# Fitting a helical minibinder to a plant DUF538 protein

A methionine sits in a loop at one end of this binding site, its flexible, oily side chain within reach of a partner. It belongs to the target, a DUF538 domain-containing protein from Coptis chinensis, and the partner is a 75-residue minibinder.

Target sequence: MVVITEEMRAKADLCFGDEEGKERSKFLLKEVGLPTGLLPLRDILEYGYMEDTGFVWLKQKNKIEHKFEKIGRQAIYGTEITAYVDKYKIRKLTGVKIKEMLIWVSLNEMSIDNPVDGRIDFKGLAGLYRTYPFSAFDNPEVKIQLKYKLPPKIIDNVEVAEEVK

Starting binder: NSESILERVIIIIERIMMALREEGDGPEAQEEFHFGEELFENLMENGEGEDEEELMELLEQLEEEEEKMEKKAKQ

Predicted structure:
């Protein structure tokens, strides 16, 4: 179990509150090439990201249950989510479970093997493995918010403006 | 002792699968049976590598499922 220390908080990209937490977590997901709707938390209390290790934590007020309508799956997000984030990959994920027929299965990894395929892989308990379309986890509301908050760039509009989709 | 948490999980999965087969031919029971087969096979291949805490949580959930099935069978 990773304990979040004051030393970690001092070094992290740290913020408090739901609006900032949602913005930073969705920006992190977009930056590493993952769908921005993978972590649909509510009432975020704290977000921390350690760029040197890739370690991220999110704390929210209450455990939530979320339904991904496009794939017909239900997930539970706990009050504390932790993971290590790399390009196209979330590993050592904690605090997230997805409902299978009989049980809630802990998810420990989400990854994209080939980004042109439009698929994302979930790995969980005992190596249980599922593949879903990337589009099942898109969050179009993020595009509007990111557009208004990106810093202005004048050097070549194509290089920076595309992060705002 | 030789009985591990993993062995307990495997045994209870087998009992649940047998009960699902006797429950009948409903589509939900068939889907649950097929998931049970998948879970059983994955645990046979990968279960020794799982953390004990994860296996205990799995066992608790399966015990709850078995209790639900026993209460349903009495009705």
């Amino acid at each position: 179990m990773v304990v979040i220390t004051e030393e970690m908080r001092a070094k992290a990209d740290l913020c408090f509150g739901d609006e900032e937490g949602k913005e930073r977590s969705k920006f992190l997901l977009k930056e590493v090439g993952l769908p921005t709707g993978l972590l649909p938390l509510r009432d975020i209390l704290e977000y921390g990201y350690m760029e040197d290790t890739g370690f991220v934590w999110l704390k929210q007020k209450n455990k939530i249950e979320h339904k991904f309508e496009k794939i017909g799956r239900q997930a539970i997000y706990g009050t504390e989510i932790t993971a290590y984030v790399d390009k196209y990959k979330i590993r050592k994920l904690t605090g997230v479970k997805i409902k299978e027929m009989l049980i809630w299965v802990s998810l420990n990894e989400m990854s994209i093997d080939n980004p042109v395929d439009g698929r994302i892989d979930f790995k969980g308990l005992a190596g249980l493995y599922r593949t879903y379309p990337f589009s099942a986890f898109d969050n179009p509301e993020v595009k509007i918010q990111l557009k208004y908050k990106l810093p202005p760039k004048i050097i070549d509009n194509v290089e920076v403006a595309e992060e705002v989709k | 002792n030789s009985e591990s948490i993993l062995e307990r999980v495997i045994i209870i999965i087998e009992r649940i699968m047998m009960a699902l087969r006797e429950e009948g031919d409903g589509p939900e029971a068939q889907e649950e049976f097929h998931f049970g087969e998948e879970l059983f096979e994955n645990l046979m291949e990968n279960g020794e590598g799982e953390d004990e805490e994860e296996l205990m949580e799995l066992l608790e959930q399966l015990e709850e499922e078995e209790e639900k099935m026993e209460k349903k069978a009495k009705q």

Binder helices 2 and 3 lie against the target segments from Lys97 to Ser106, which includes that methionine, Met101, and from Leu125 to Arg130. Every structure and every rise or fall in binding here is computed, with no measurement to confirm it. All mutations are in the binder, and each mutant is compared with the baseline, the best design up to that point.

## Helix 2 and its neighbours

What do E32D, E38R, N46R and L62V do together?

Result: Predicted binding is much weaker, and no reliable pose emerges. Binder Glu38 forms a salt bridge with target Arg130, which an arginine would probably repel. The other mutations alter contacts with target Met101, Leu102, Ile103 and Ala126, so the cause cannot be singled out.

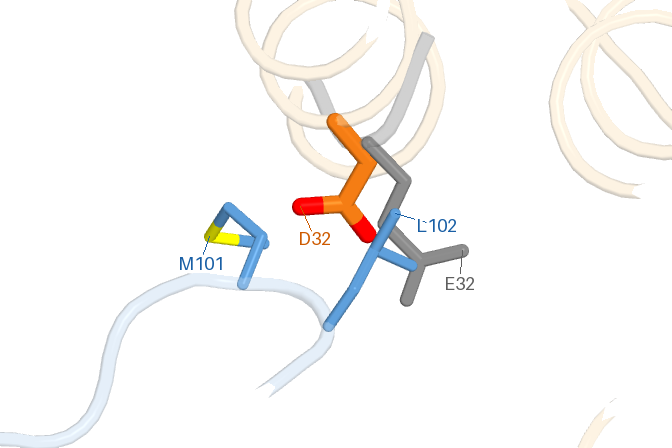
E32D near target Met101 and Leu102, laid onto the baseline pose, with the old side chain gray, the new one orange and target residues blue. In every panel, a dashed line is a polar contact in that particular model; some don't hold up in repeat predictions, and the text doesn't count them.

How does the binder respond to L39M with Q61V?

Result: Computed binding goes down sharply. The pose shifts and binder Met39 reaches target Met101 and Leu128, but Val61 keeps only the Ile103 contact. Valine cannot replace the hydrogen bond from Gln61 to the backbone of target Trp104, a plausible source of the loss.

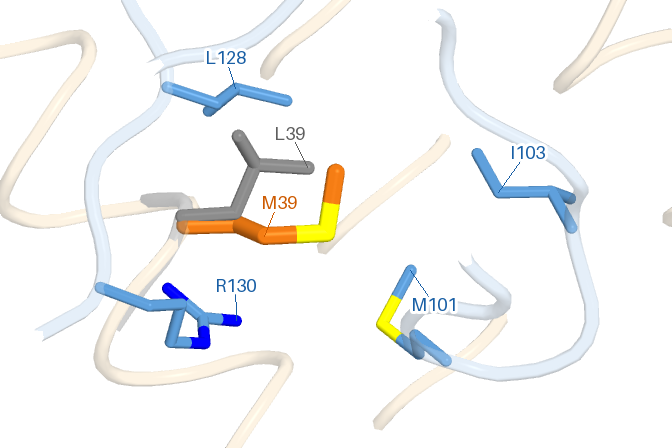
L39M near target Met101, Ile103 and Leu128, with the old binder laid onto the new pose.

What follows from F35S, E38G, E54I and L58R?

Result: The mutant is far inferior by the score and has no dependable pose. Binder Phe35 normally spans target Glu100, Met101, Ile103 and Leu128, more than serine can cover. The other mutations remove partners for target Arg130 and Ser106 and put a charge by nonpolar Ile103 and Leu125.

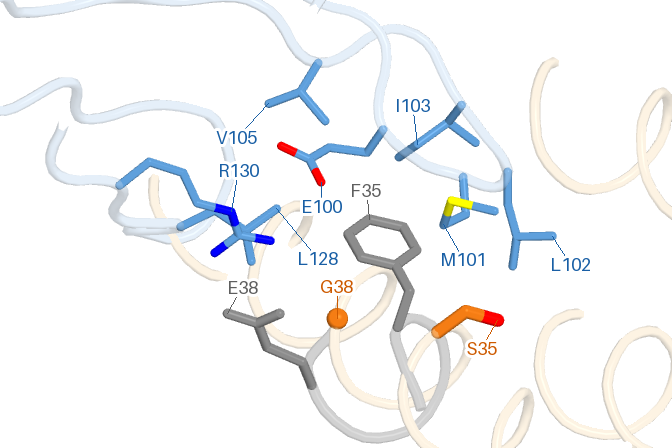
F35S and E38G laid onto the baseline pose, near target Met101, Ile103, Leu128 and Arg130.

What is the effect of N42L with E57D?

Result: The mutant is predicted to bind more tightly and becomes the baseline. Binder Asn42 touches target Ala126, whereas Leu42 rests against Gly127 and Leu128. Asp57 preserves the salt bridge to target Lys97. Better nonpolar packing may explain the gain, though neither mutation is tested alone.

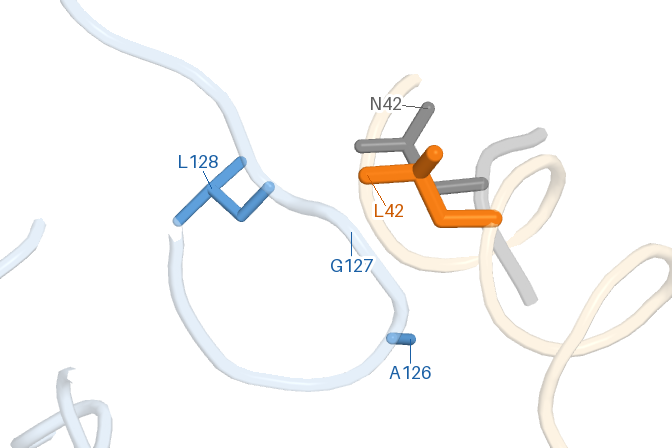
N42L beside target Ala126, Gly127 and Leu128.

How do E28A, F35L, E50Y and Q61I fare?

Result: They are predicted to be highly damaging, and the pose moves. Binder Leu35 retains only target Met101. Positions 50 and 61 lose their backbone hydrogen bonds to target Ala126 and Trp104, and binder Asn46 also lets go of Ala126. Position 28 makes no steady contact either way.

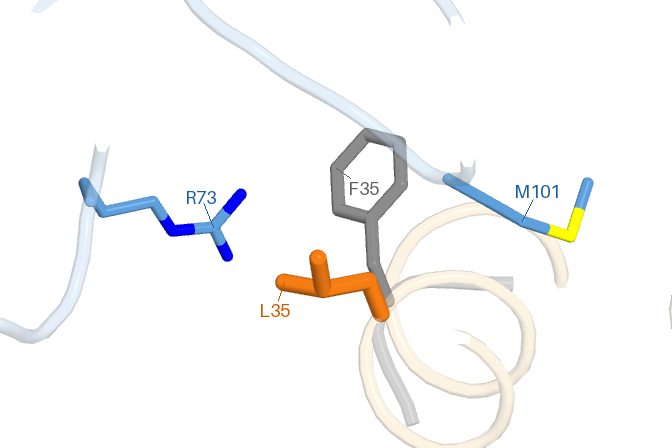
F35L near target Arg73 and Met101, with the old binder laid onto the new pose.

What happens with E31L, F35L, L42I and E65Q?

Result: Predicted binding is weaker. Binder Leu35 again holds only target Met101, suggesting that leucine is too small to stand in for the ring. Leu31 finds no steady partner, Ile42 trades target Gly127 for Ala126, and Gln65 stays on Leu102.

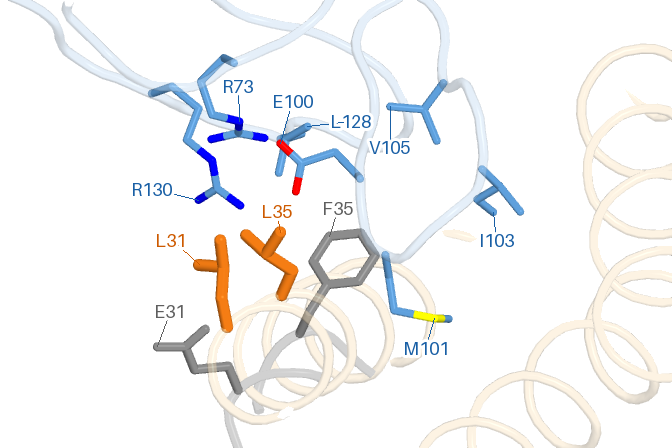
F35L and E31L near target Glu100, Met101, Ile103 and Leu128.

## The strand around target Ile103 and the flanking loops

Where do E50D, D57R and L62F lead?

Result: Computed binding drops steeply. The shorter binder Asp50 loses the hydrogen bond to the backbone of target Ala126, and Arg57 replaces a salt bridge with a like charge near target Lys97. Either could be costly. Binder Phe62 keeps the contact with target Ile103.

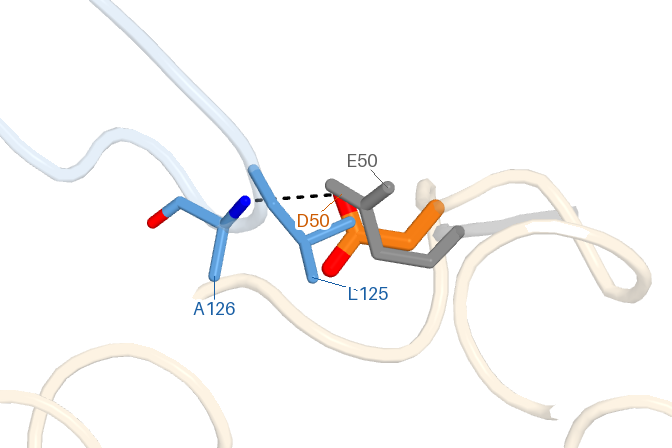
E50D beside target Leu125 and Ala126.

What about E32L, L39M and L62F?

Result: This combination is predicted to be advantageous and becomes the baseline. Binder Leu32 offers target Met101 a nonpolar neighbour, though it gives up Leu102. Met39 reaches target Leu128, and Phe62 sits against Ile103. L39M and L62F each appear in an earlier, poorer mutant, which suggests that their companions there did the harm.

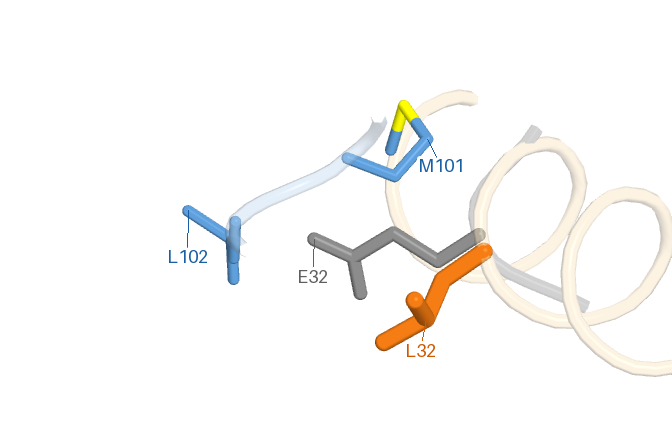
E32L beside target Met101 and Leu102.

How does L32Q paired with E65L compare?

Result: Predicted binding is essentially unchanged, so the baseline stays. Binder Gln32 still touches target Met101 and Leu65 still touches Leu102, while Met39 slips off Leu128. Both positions may be permissive, or opposing effects may cancel.

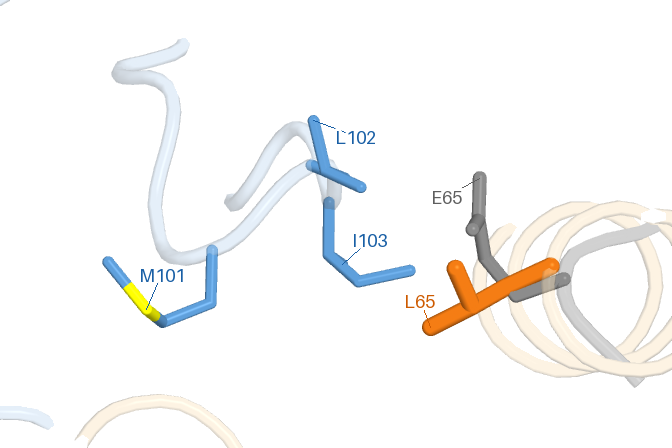
E65L near target Met101, Leu102 and Ile103.

What comes of M39F with Q61G?

Result: The mutant is predicted to bind far more weakly, with no trustworthy pose. Glycine removes the side chain that meets target Ile103 and Trp104, and may loosen helix 3. A rigid ring at binder position 39 might also crowd target Leu128.

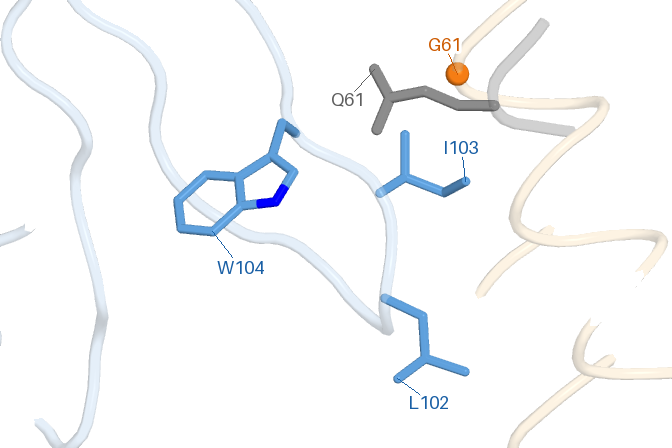
Q61G laid onto the baseline pose, near target Leu102, Ile103 and Trp104.

What do E50A and Q61L change?

Result: Predicted binding is much weaker. Binder Ala50 only grazes target Leu125, and Leu61 contacts Leu102 and Ile103 but leaves Trp104. Both positions lose their backbone hydrogen bonds, and the salt bridge to target Lys97 goes too. New contacts from binder Glu54 to target Ser106 apparently cannot compensate.

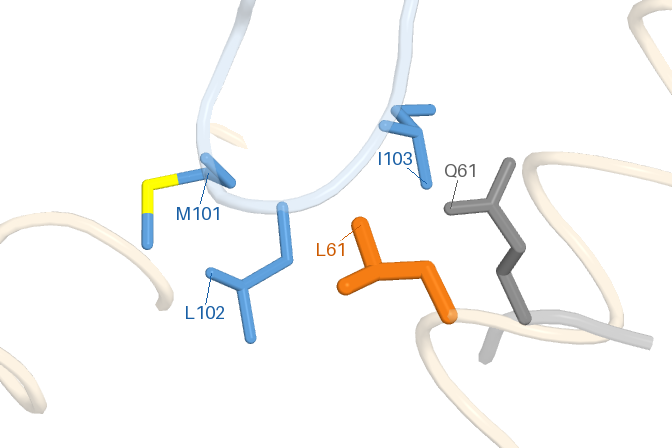
Q61L near target Met101, Leu102 and Ile103, with the old binder laid onto the new pose.

## The rim of the interface and beyond

What is the outcome of I11E, E53D and K71A?

Result: They are predicted to be tolerated, with no clear gain, and are not carried forward. None of these binder positions touches the target steadily before or after, which fits the outcome.

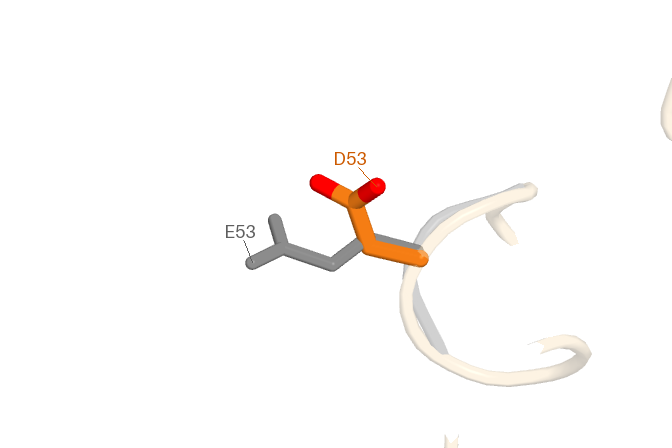
E53D, with no target residue close enough to draw.

How does the design take N46D and E65D?

Result: Computed binding falls a long way, and the pose becomes uncertain. The amide of binder Asn46 can donate a hydrogen bond to the backbone of target Ala126, whereas charged aspartate can only accept one. That may matter, as may shortening the side chain beside target Leu102.

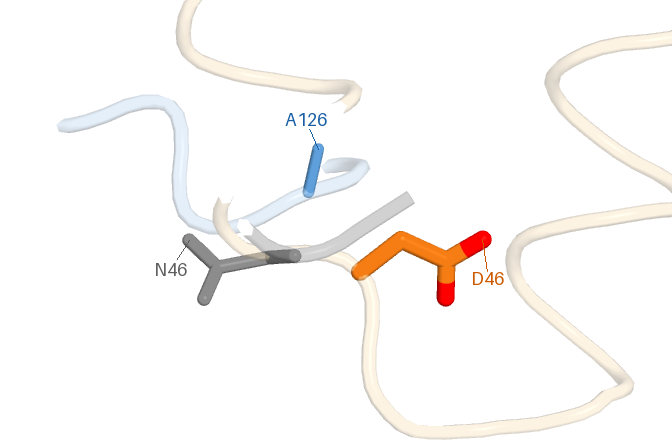
N46D laid onto the baseline pose beside target Ala126.

What do L43R, Q61I and E65N bring?

Result: By the score this mutant is greatly inferior, and no convincing pose is found. Isoleucine cannot make binder Gln61's hydrogen bond to target Trp104. Arg43 adds bulk and charge near target Ala126, and Asn65 shortens the reach toward Leu102, so several causes are possible.

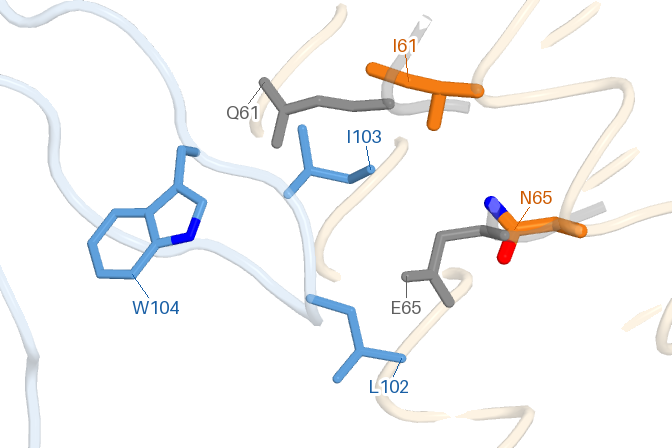
Q61I and E65N laid onto the baseline pose, near target Leu102, Ile103 and Trp104.

How do I5V, E22A and E31R affect binding?

Result: Computed binding holds about level, and the baseline is retained. The helix 1 positions make no steady target contact. Binder Arg31 only brushes target Met101, so the closer contact made by Glu31 seems dispensable.

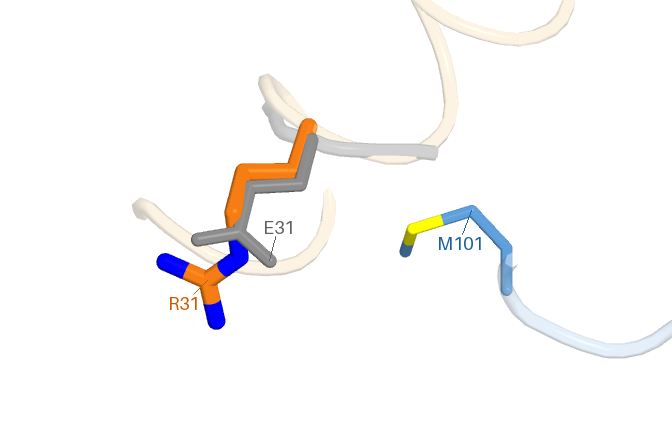
E31R beside target Met101.

What happens on introducing E38R, L43N and E65R?

Result: The set is predicted to be severely damaging and yields no reliable pose. E38R again puts a positive charge where target Arg130 had an acidic partner. Asn43 also replaces a nonpolar side chain near target Ala126, and Arg65 reverses the charge beside Leu102.

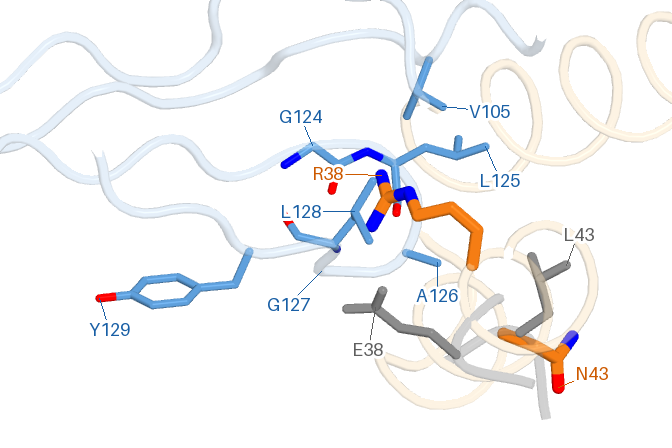
L43N and E38R laid onto the baseline pose, near target Leu125, Ala126, Gly127 and Leu128.

## Around target Met101, Leu102 and Leu128

How does the mutant with E31R, L32A, M39Q and L42Y behave?

Result: It is predicted to bind much more weakly, and its placement is unresolved. E31R is tolerated in an earlier mutant, so suspicion falls on the others. Alanine offers target Met101 less surface, glutamine brings polarity to Leu128, and tyrosine may be too bulky against Gly127.

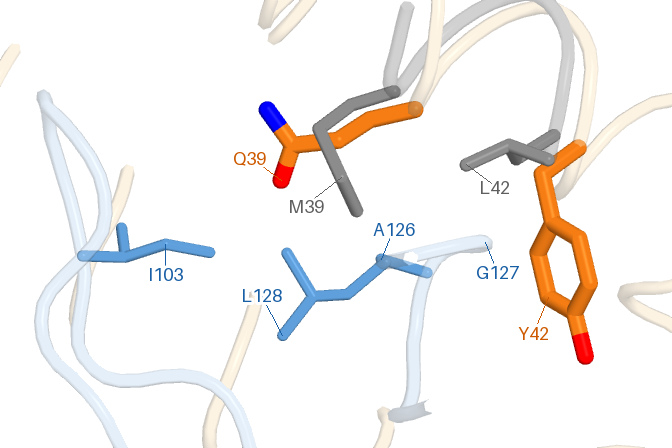
L42Y and M39Q near target Ile103, Ala126, Gly127 and Leu128.

What do V9L, A19V, E65L and K74A do?

Result: Predicted binding is stronger, and this mutant becomes the baseline. Binder Leu65 only skims target Leu102 and Ile103, and the other positions make no steady target contact. The contacts do not explain the gain, and E65L brings no net change when paired earlier with L32Q.

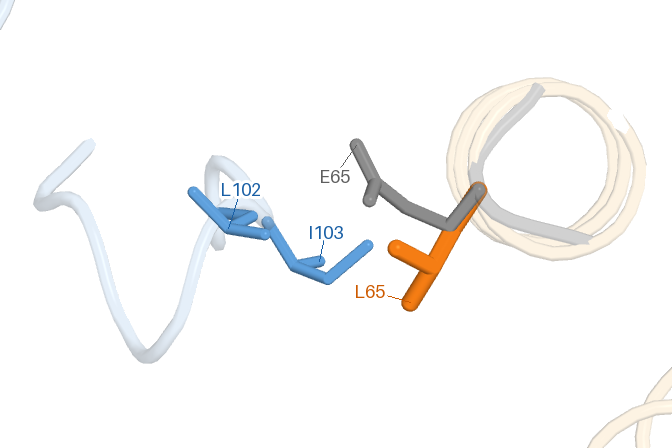
E65L beside target Leu102 and Ile103.

What is the effect of F35L, L42F and E50M?

Result: Computed binding goes down markedly. Binder Leu35 keeps only target Glu100, and positions 35, 38, 39 and 42 all leave target Leu128. Met50 cannot replace glutamate's hydrogen bond to target Ala126, and binder Asn46 loses its bond there as well.

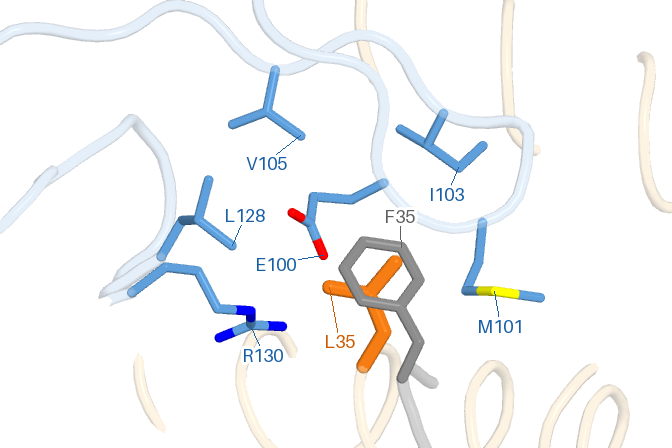
F35L near target Glu100, Met101, Ile103 and Leu128.

## The whole interface

The best design carries V9L, A19V, E32L, L39M, N42L, E57D, L62F, E65L and K74A. It has a confidently modelled interface and is predicted to bind far more tightly than the starting binder.

Final binder: NSESILERLIIIIERIMMVLREEGDGPEAQELFHFGEEMFELLMENGEGEDEEELMDLLEQFEELEEKMEKKAAQ

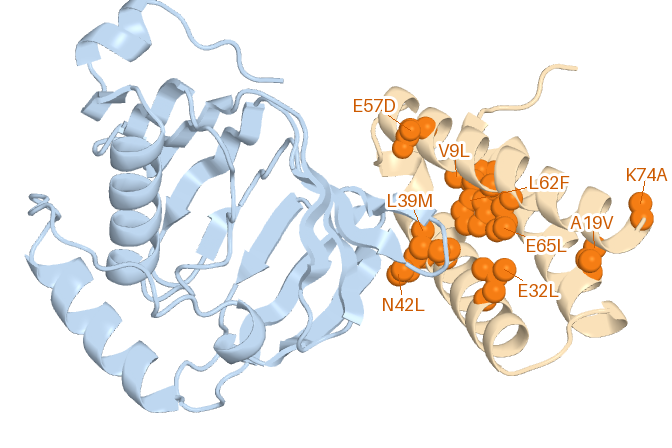
The final complex, with the target pale blue, the binder pale orange and side chains that differ from the start as orange spheres.

The predictions favor nonpolar cover for target Met101, Ile103, Leu125 and Leu128. Binder Phe35 is central, supported by Leu32, Met39, Leu42, Leu58 and Phe62. Binder positions 31, 32 and 65 appear to allow some variety.

They also favor specific polar side chains around that core: binder Gln61 for the backbone of target Trp104, and Asn46 and Glu50 for the backbone of Ala126. Binder Glu54 pairs with target Ser106, and acidic residues at 38 and 57 meet target Arg130 and Lys97.

Because mutations always come in groups, individual effects remain inferences. Still, the predictions argue against shrinking binder Phe35, replacing Asn46, Glu50 or Gln61, placing an aromatic ring at 42, or putting positive charge at 38 or 57.